Q: Which surface of the target does the binder cover? The target is an MmcQ-like protein from Bacillales, and the binder is a nanobody.

Target sequence: MVTTDDVRDLALSLSETEEHEHLGKLSFRVRNKIFAVIQPDGVSVAMKTTHDNREAYTSIAPEVFRVPDSFAKLSFMMVRIDRINQKEFGDLLIQAWKLVSPKKLVKAYSESCNR

Starting nanobody: QGQLVESGGGLVQPGGSLRLSCADAGDDFELIYEAWYRQAPGKERELVARIDDEGETTYADFVKGRFTISRDNAKSTLYLQMNSLKPEDTAMYYCARLVRDPVTGSVYLYWGQGTRVTVSA

Co-folded model of the target and the binder:
Amino acid sequence: MVTTDDVRDLALSLSETEEHEHLGKLSFRVRNKIFAVIQPDGVSVAMKTTHDNREAYTSIAPEVFRVPDSFAKLSFMMVRIDRINQKEFGDLLIQAWKLVSPKKLVKAYSESCNR
Amino acid sequence: QGQLVESGGGLVQPGGSLRLSCADAGDDFELIYEAWYRQAPGKERELVARIDDEGETTYADFVKGRFTISRDNAKSTLYLQMNSLKPEDTAMYYCARLVRDPVTGSVYLYWGQGTRVTVSA
């Protein structure tokens, strides 16, 4: 459903997002704070989230959303982009970007979208 | 807050059919997923079927085409049509609903109280 090109295109459309590649992983950051990382397998993306949200997502759709042991104390979850619709992925990515962005930047985004 | 009310469970003979319904009490949040889970005595709760907000479905392997999940958006009701029922389908069946508050981005997962399905000769 969602390709790595779709992820990249949407992430780079968000203000002040910079793309970094390291060891086969493609990360997206705002002021050096990571909100998404495309994994080398090309079907997984680590996404910034809250612990409450990731618990809900992993409970209802564990084959799409999971928490590797290495993420236990991080505010991230792993998302299978080949198993999620484009609207929900887009909403998740925007929320991830908001979580790492300065409040001023988020406010400007909300005003431009009239949301 | 939105409540989930299941119905349609009961006693049925092997090979029979049941249609489960799950009506939500309504809320203003965005739907993300709805699902049916089941739990037999002494077993862990397991996914039966899930449907997303665009109508894409996922079924557990044990369903093998016997069950169909669907949603009637006009009635805010989730269904599970269960055909060719087997004794191993005996369980409590729960509906679940994941929604997002579009203002805050917070998501909430709701579970129904369950409806009992018994398949016996």

A: It covers helices and adjoining loops, where the target's Ala56, Tyr57, Ile60 and Phe65 offer a largely nonpolar patch, alongside polar Asn53 and Asn85 and acidic Glu63, Glu88 and Asp91. Numbering runs sequentially along each chain and follows no antibody scheme. All structures and outcomes here are computed predictions, not measurements.

Q: The first round changes the binder's glycine 105 to serine. What happens?

A: Gly105, in CDR3, hydrogen-bonds through its backbone to the target's Asn53. The variant is a far poorer predicted binder. The model cannot place it reliably on the target, perhaps because the loop needs a backbone shape that glycine adopts more easily.

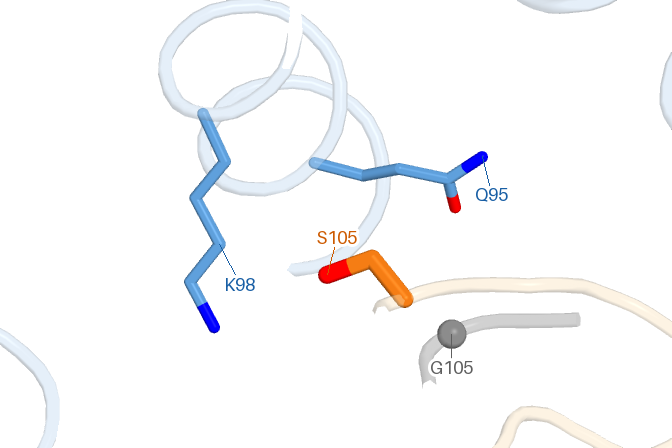
Glycine 105 to serine, with the old residue in gray, the new one in orange and the target's Gln95 and Lys98 in blue. Throughout, dashed lines are the polar contacts of just the one model drawn; the text counts only contacts that most of the models share.

Q: What about valine 103 to glycine together with valine 107 to leucine?

A: Both sit in CDR3. Val103 has no lasting contact, while Val107 rests against the target's Asn53 and Tyr57 and makes a backbone hydrogen bond to Asn53. The modelled interaction gets weaker. Leucine also reaches the target's Ala56, but both backbone bonds to Asn53 disappear, and the binder's Ile32 leaves Tyr57. The extra length may displace the loop, though this round cannot separate the two replacements.

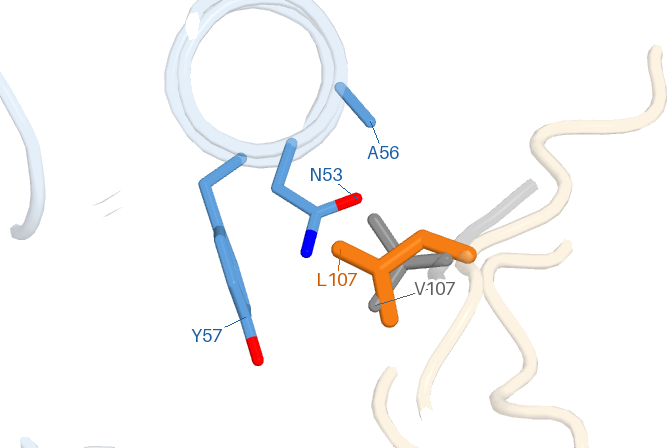
Valine 107 to leucine, beside the target's Asn53, Ala56 and Tyr57.

Q: And valine 107 to threonine, alone?

A: This alters the same valine lying against the target's Asn53 and Tyr57, and it is predicted to be strongly deleterious. No dependable bound arrangement emerges. Threonine has nearly valine's shape, which suggests that a hydroxyl is unwelcome where a methyl group was packed.

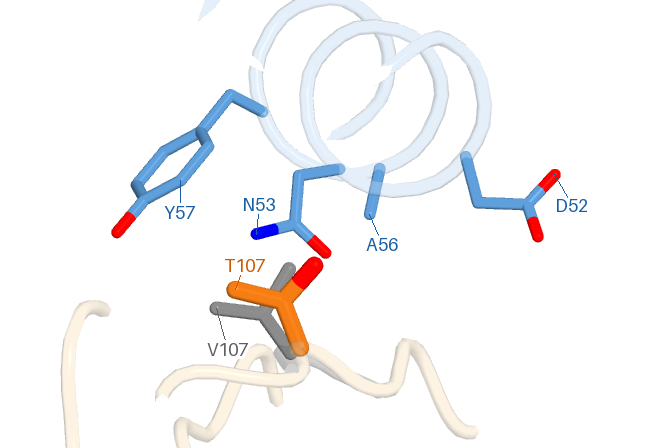
Valine 107 to threonine, overlaid on the earlier pose, with the target's Asn53, Ala56 and Tyr57.

Q: How does tyrosine 33 to valine fare with valine 107 to leucine?

A: Tyr33, in CDR1, covers the target's Ile60 and Phe65, and Val107 meets its Asn53 and Tyr57. This variant is much less likely to bind, by the model. Its placement is uncertain. Losing the ring plausibly uncovers nonpolar surface, but the leucine may share the blame.

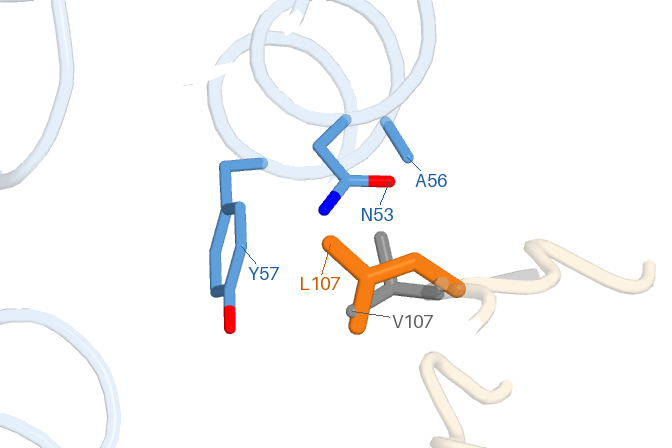
Valine 107 to leucine, overlaid on the earlier pose, with the target's Asn53, Ala56 and Tyr57.

Q: What does arginine 50 to tyrosine do?

A: Arg50, in CDR2, forms a salt bridge with the target's Glu63, lies along Ile60 and Ala61, and hydrogen-bonds to the backbone of Ile60. The variant is predicted to bind far worse. It yields no trustworthy complex, probably because a rigid, neutral ring cannot replace a flexible positive side chain beside an acid.

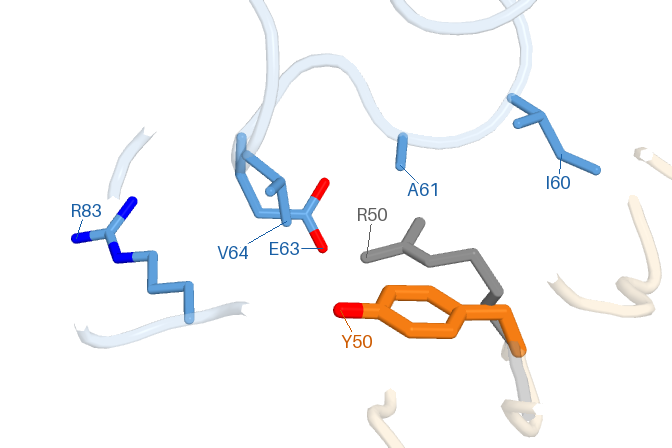
Arginine 50 to tyrosine, overlaid on the earlier pose, with the target's Ile60, Ala61 and Glu63.

Q: And threonine 58 to histidine?

A: Thr58, in CDR2, only grazes the target's Glu63. The replacement is predicted to be beneficial, and this design succeeds the starting one as the running best. Histidine leans on Glu63 and hydrogen-bonds to it, so its longer reach may be what helps here.

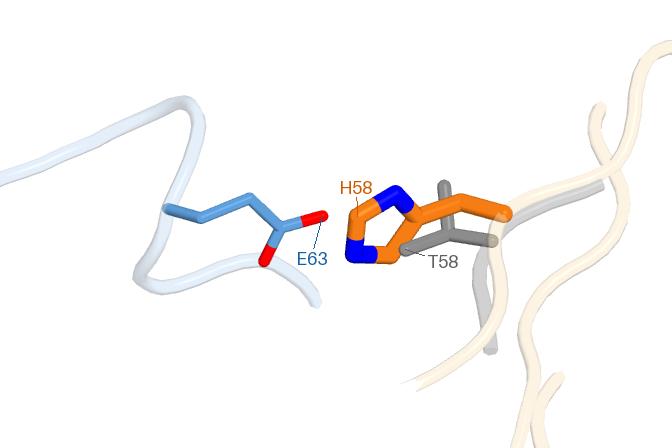
Threonine 58 to histidine, beside the target's Glu63.

Q: On that design, what comes of arginine 50 to threonine with glutamate 54 to aspartate?

A: Here Arg50 touches the target's Ala61 and pairs with Glu63, while Glu54, also in CDR2, rests on the target's Asn85. The modelled interaction gets much weaker. Asp54 still meets Asn85, but Thr50 offers Glu63 only a hydrogen bond, and the binder's His58 loses its own. The missing salt bridge is the likelier cause, although neither replacement is isolated.

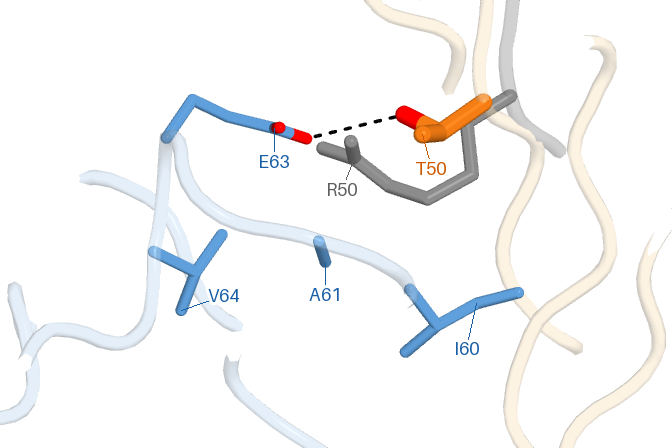
Arginine 50 to threonine, with the target's Ile60, Ala61, Glu63 and Val64.

Q: What about serine 106 to tyrosine?

A: Ser106, in CDR3, just brushes the target's Asn53. The result is a much poorer predicted binder. Tyrosine finds no stable partner, and the binder's Gly105, His58 and Ala96 lose interactions with the target's Asn53, Glu63 and Ile60, respectively. Such scattered losses suggest that the bulky ring shifts how the nanobody sits.

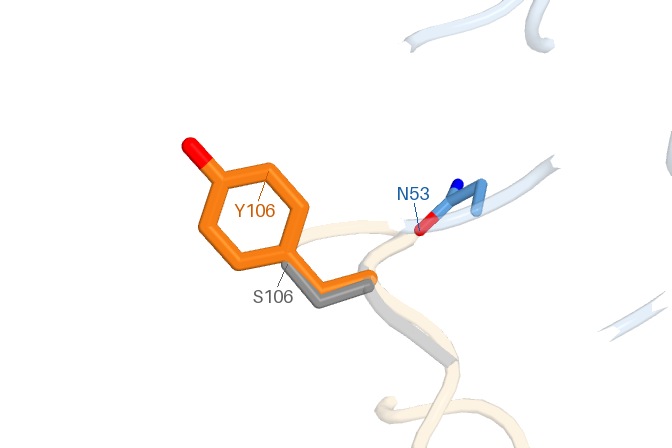
Serine 106 to tyrosine, near the target's Asn53.

Q: How does arginine 100 to glutamine turn out?

A: Arg100, in CDR3, forms salt bridges with the target's Glu88 and Asp91 and hydrogen-bonds to Tyr57, though it also lies near the target's positive Lys87. By the model, the variant is far less likely to bind. No convincing complex forms, presumably because neutral glutamine cannot balance the two acids.

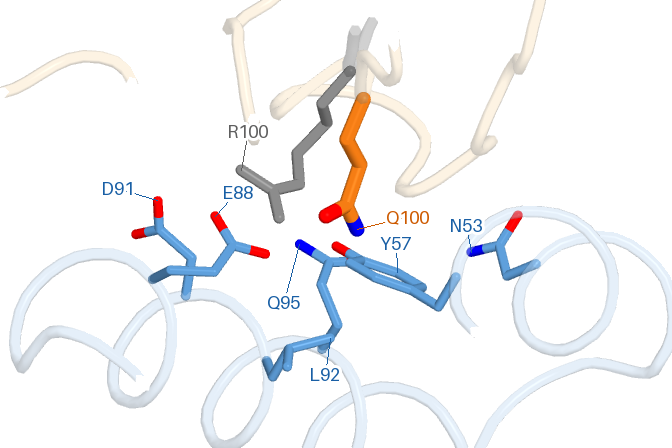
Arginine 100 to glutamine, overlaid on the earlier pose, with the target's Tyr57, Glu88 and Asp91.

Q: And leucine 109 to tyrosine?

A: Leu109, in CDR3, sits against the target's Ala56 and Ile60. Tyrosine there is predicted to be highly deleterious. The model settles on no reliable placement, and the ring may be too large or too polar for this helix face.

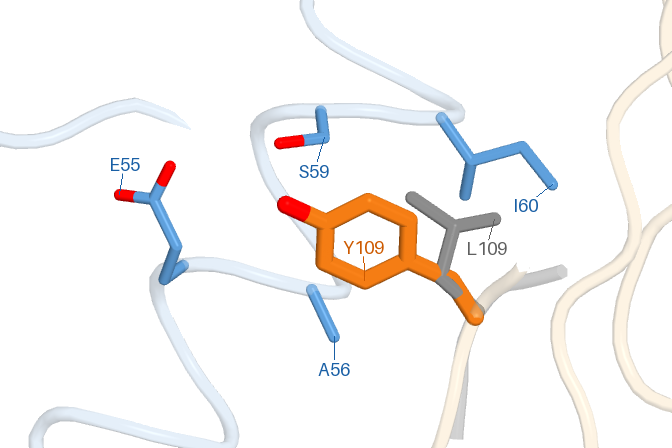
Leucine 109 to tyrosine, with the target's Glu55, Ala56, Ser59 and Ile60.

Q: What follows from glutamate 54 to glycine?

A: Glu54 lies against the target's Asn85. The replacement is predicted to be about neutral, and the running best keeps glutamate. Glycine makes no persistent contact, so that packing seems to contribute little.

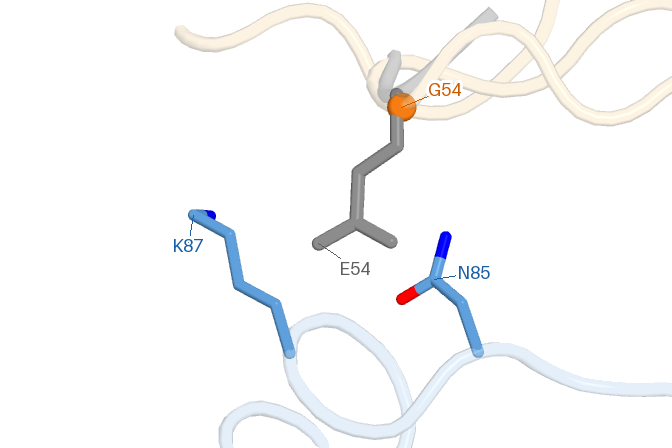
Glutamate 54 to glycine, near the target's Asn85 and Lys87.

Q: What about histidine 58 to isoleucine plus valine 107 to leucine?

A: His58 touches and hydrogen-bonds to the target's Glu63, and Val107 meets its Asn53 and Tyr57. This pair is predicted to bind much worse. Both new residues keep the packing but lose the hydrogen bonds. The binder's Gly105, Ile32 and Leu98 also let go of the target's Asn53, Tyr57 and Ala56, respectively, although framework Tyr37 gains packing with the target's Ile60. Several losses echo the second round, which points toward Leu107 without proving it responsible.

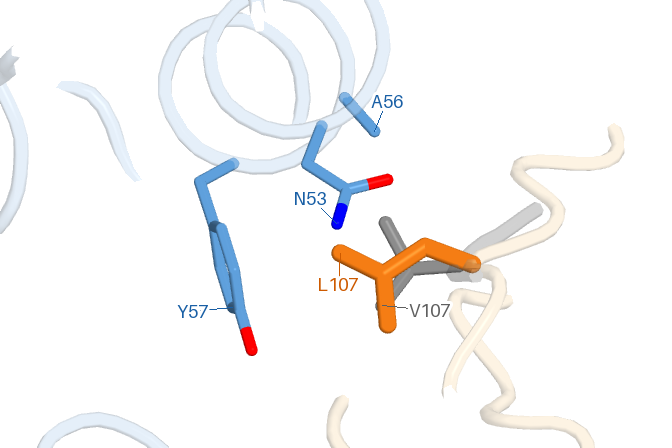
Valine 107 to leucine, with the target's Asn53, Ala56 and Tyr57.

Q: And alanine 35 to phenylalanine?

A: Ala35, in CDR1, touches the target's Ile60. The modelled interaction becomes far weaker. The variant has no credible docked position, most likely because a ring cannot fit into space suited to a methyl group.

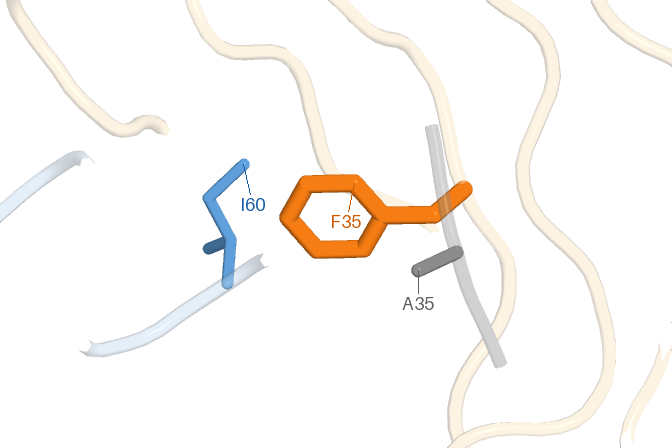
Alanine 35 to phenylalanine, beside the target's Ile60.

Q: What does glutamate 30 to aspartate do?

A: Glu30, in CDR1, lies near the target's Asp91, another negative charge. Predicted binding is essentially unchanged, and the replacement is not kept. The shorter aspartate has no regular contact with the target, suggesting that any repulsion it relieves is minor.

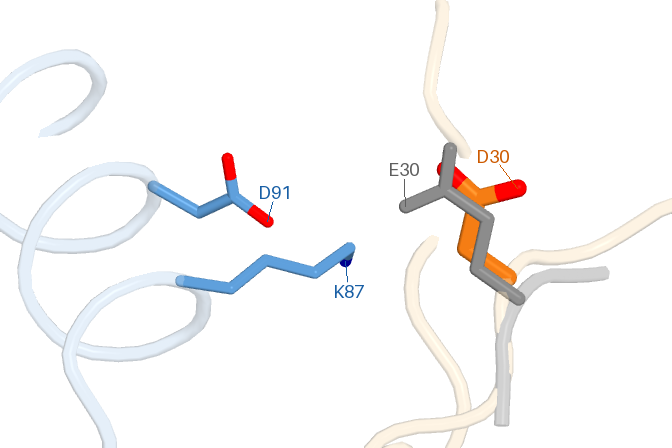
Glutamate 30 to aspartate, with the target's Lys87 and Asp91.

Q: How about glutamate 56 to serine with histidine 58 to isoleucine?

A: The binder's Glu56, in CDR2, has no consistent contact, while His58 hydrogen-bonds to the target's Glu63. The variant is a better predicted binder and becomes the running best. Ser56 stays clear of the target and Ile58 merely skims Glu63, so the histidine's bond is dispensable. The binder's Arg50 regains its bond to the backbone of the target's Ile60, while Ala96 loses touch with that residue. Removing a negative charge may help against this acidic surface, but neither replacement can be credited alone.

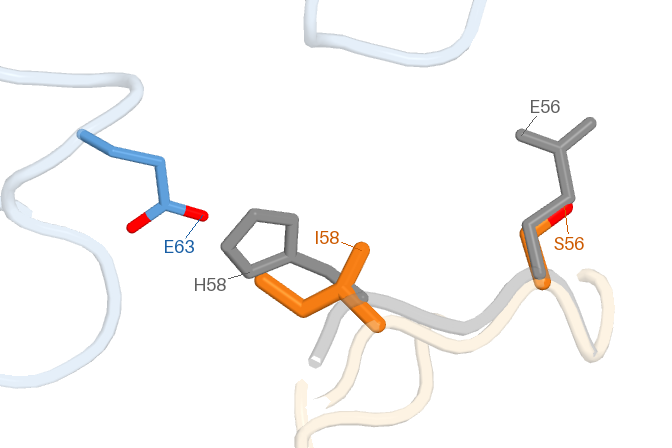
Histidine 58 to isoleucine and glutamate 56 to serine, with the target's Glu63.

Q: From there, what happens with arginine 100 to phenylalanine?

A: Arg100 still bridges the target's Glu88 and Asp91 and bonds to Tyr57. The model makes this variant much less likely to bind. Phenylalanine lies against the target's Gln95 instead, and the binder's Tyr33 picks up Glu88. As with glutamine, losing the positive charge appears costly.

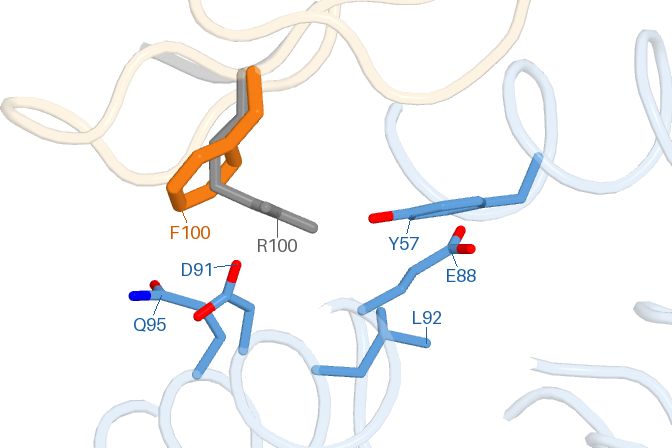
Arginine 100 to phenylalanine, with the target's Tyr57, Glu88, Asp91 and Gln95.

Q: And leucine 98 to phenylalanine?

A: Leu98, in CDR3, nestles among the target's Ala56, Tyr57 and Ile60. The replacement is predicted to be strongly deleterious. Phenylalanine touches the same residues, but the binder's Ala35 loses Ile60, and its Tyr37 loses a hydrogen bond to the backbone of the target's Ser59. The ring may wedge the surfaces apart.

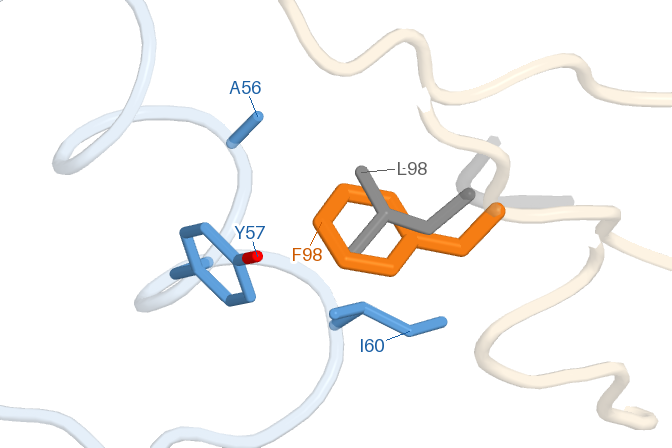
Leucine 98 to phenylalanine, with the target's Ala56, Tyr57 and Ile60.

Q: What about aspartate 53 to serine?

A: The binder's Asp53, in CDR2, hydrogen-bonds to the target's Asn85 and forms a salt bridge with Lys87. The modelled interaction gets stronger, making this the running best. Serine hardly reaches either residue, so the contacts do not explain the gain.

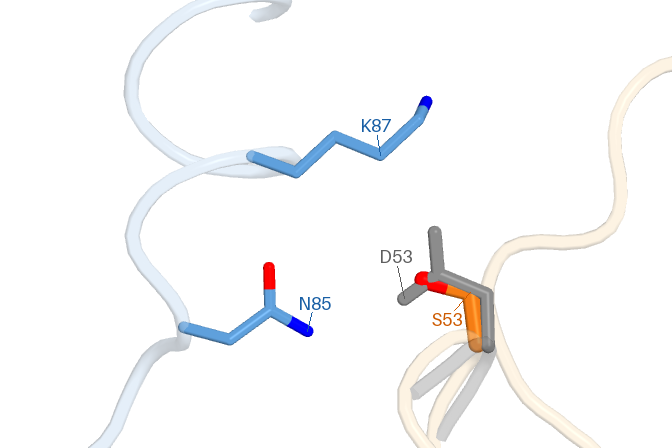
Aspartate 53 to serine, near the target's Asn85 and Lys87.

Q: Which design is best overall?

A: That one, a far better predicted binder than the start. It carries aspartate 53 to serine, glutamate 56 to serine and threonine 58 to isoleucine, all in CDR2.

Final sequence: QGQLVESGGGLVQPGGSLRLSCADAGDDFELIYEAWYRQAPGKERELVARIDSEGSTIYADFVKGRFTISRDNAKSTLYLQMNSLKPEDTAMYYCARLVRDPVTGSVYLYWGQGTRVTVSA

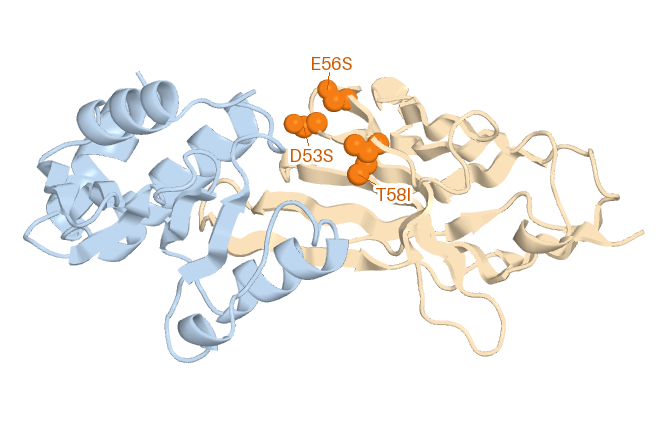
The final complex, with the target in pale blue, the binder in pale orange and side chains that differ from the start as orange spheres.

Q: So what does this target want from a binder?

A: The predictions favor a closely fitted nonpolar cover over the target's Ala56, Tyr57, Ile60 and Phe65. On the binder, that means an aromatic Tyr33, a small Ala35 and aliphatic Leu98, Val107 and Leu109, with Tyr37 bonding to the target's backbone. They also favor arginine at binder positions 50 and 100, the first facing the target's Glu63 and the second its Glu88 and Asp91. CDR3 does best with Gly105 and a backbone that reaches the target's Asn53.

The models disfavor aromatic rings at binder positions 35, 98, 106 and 109, threonine and probably leucine at 107, and the loss of either arginine. Positions 30 and 54 look tolerant. The predicted gains come from CDR2, where the best design has two fewer acidic side chains and leaves the central contacts in place.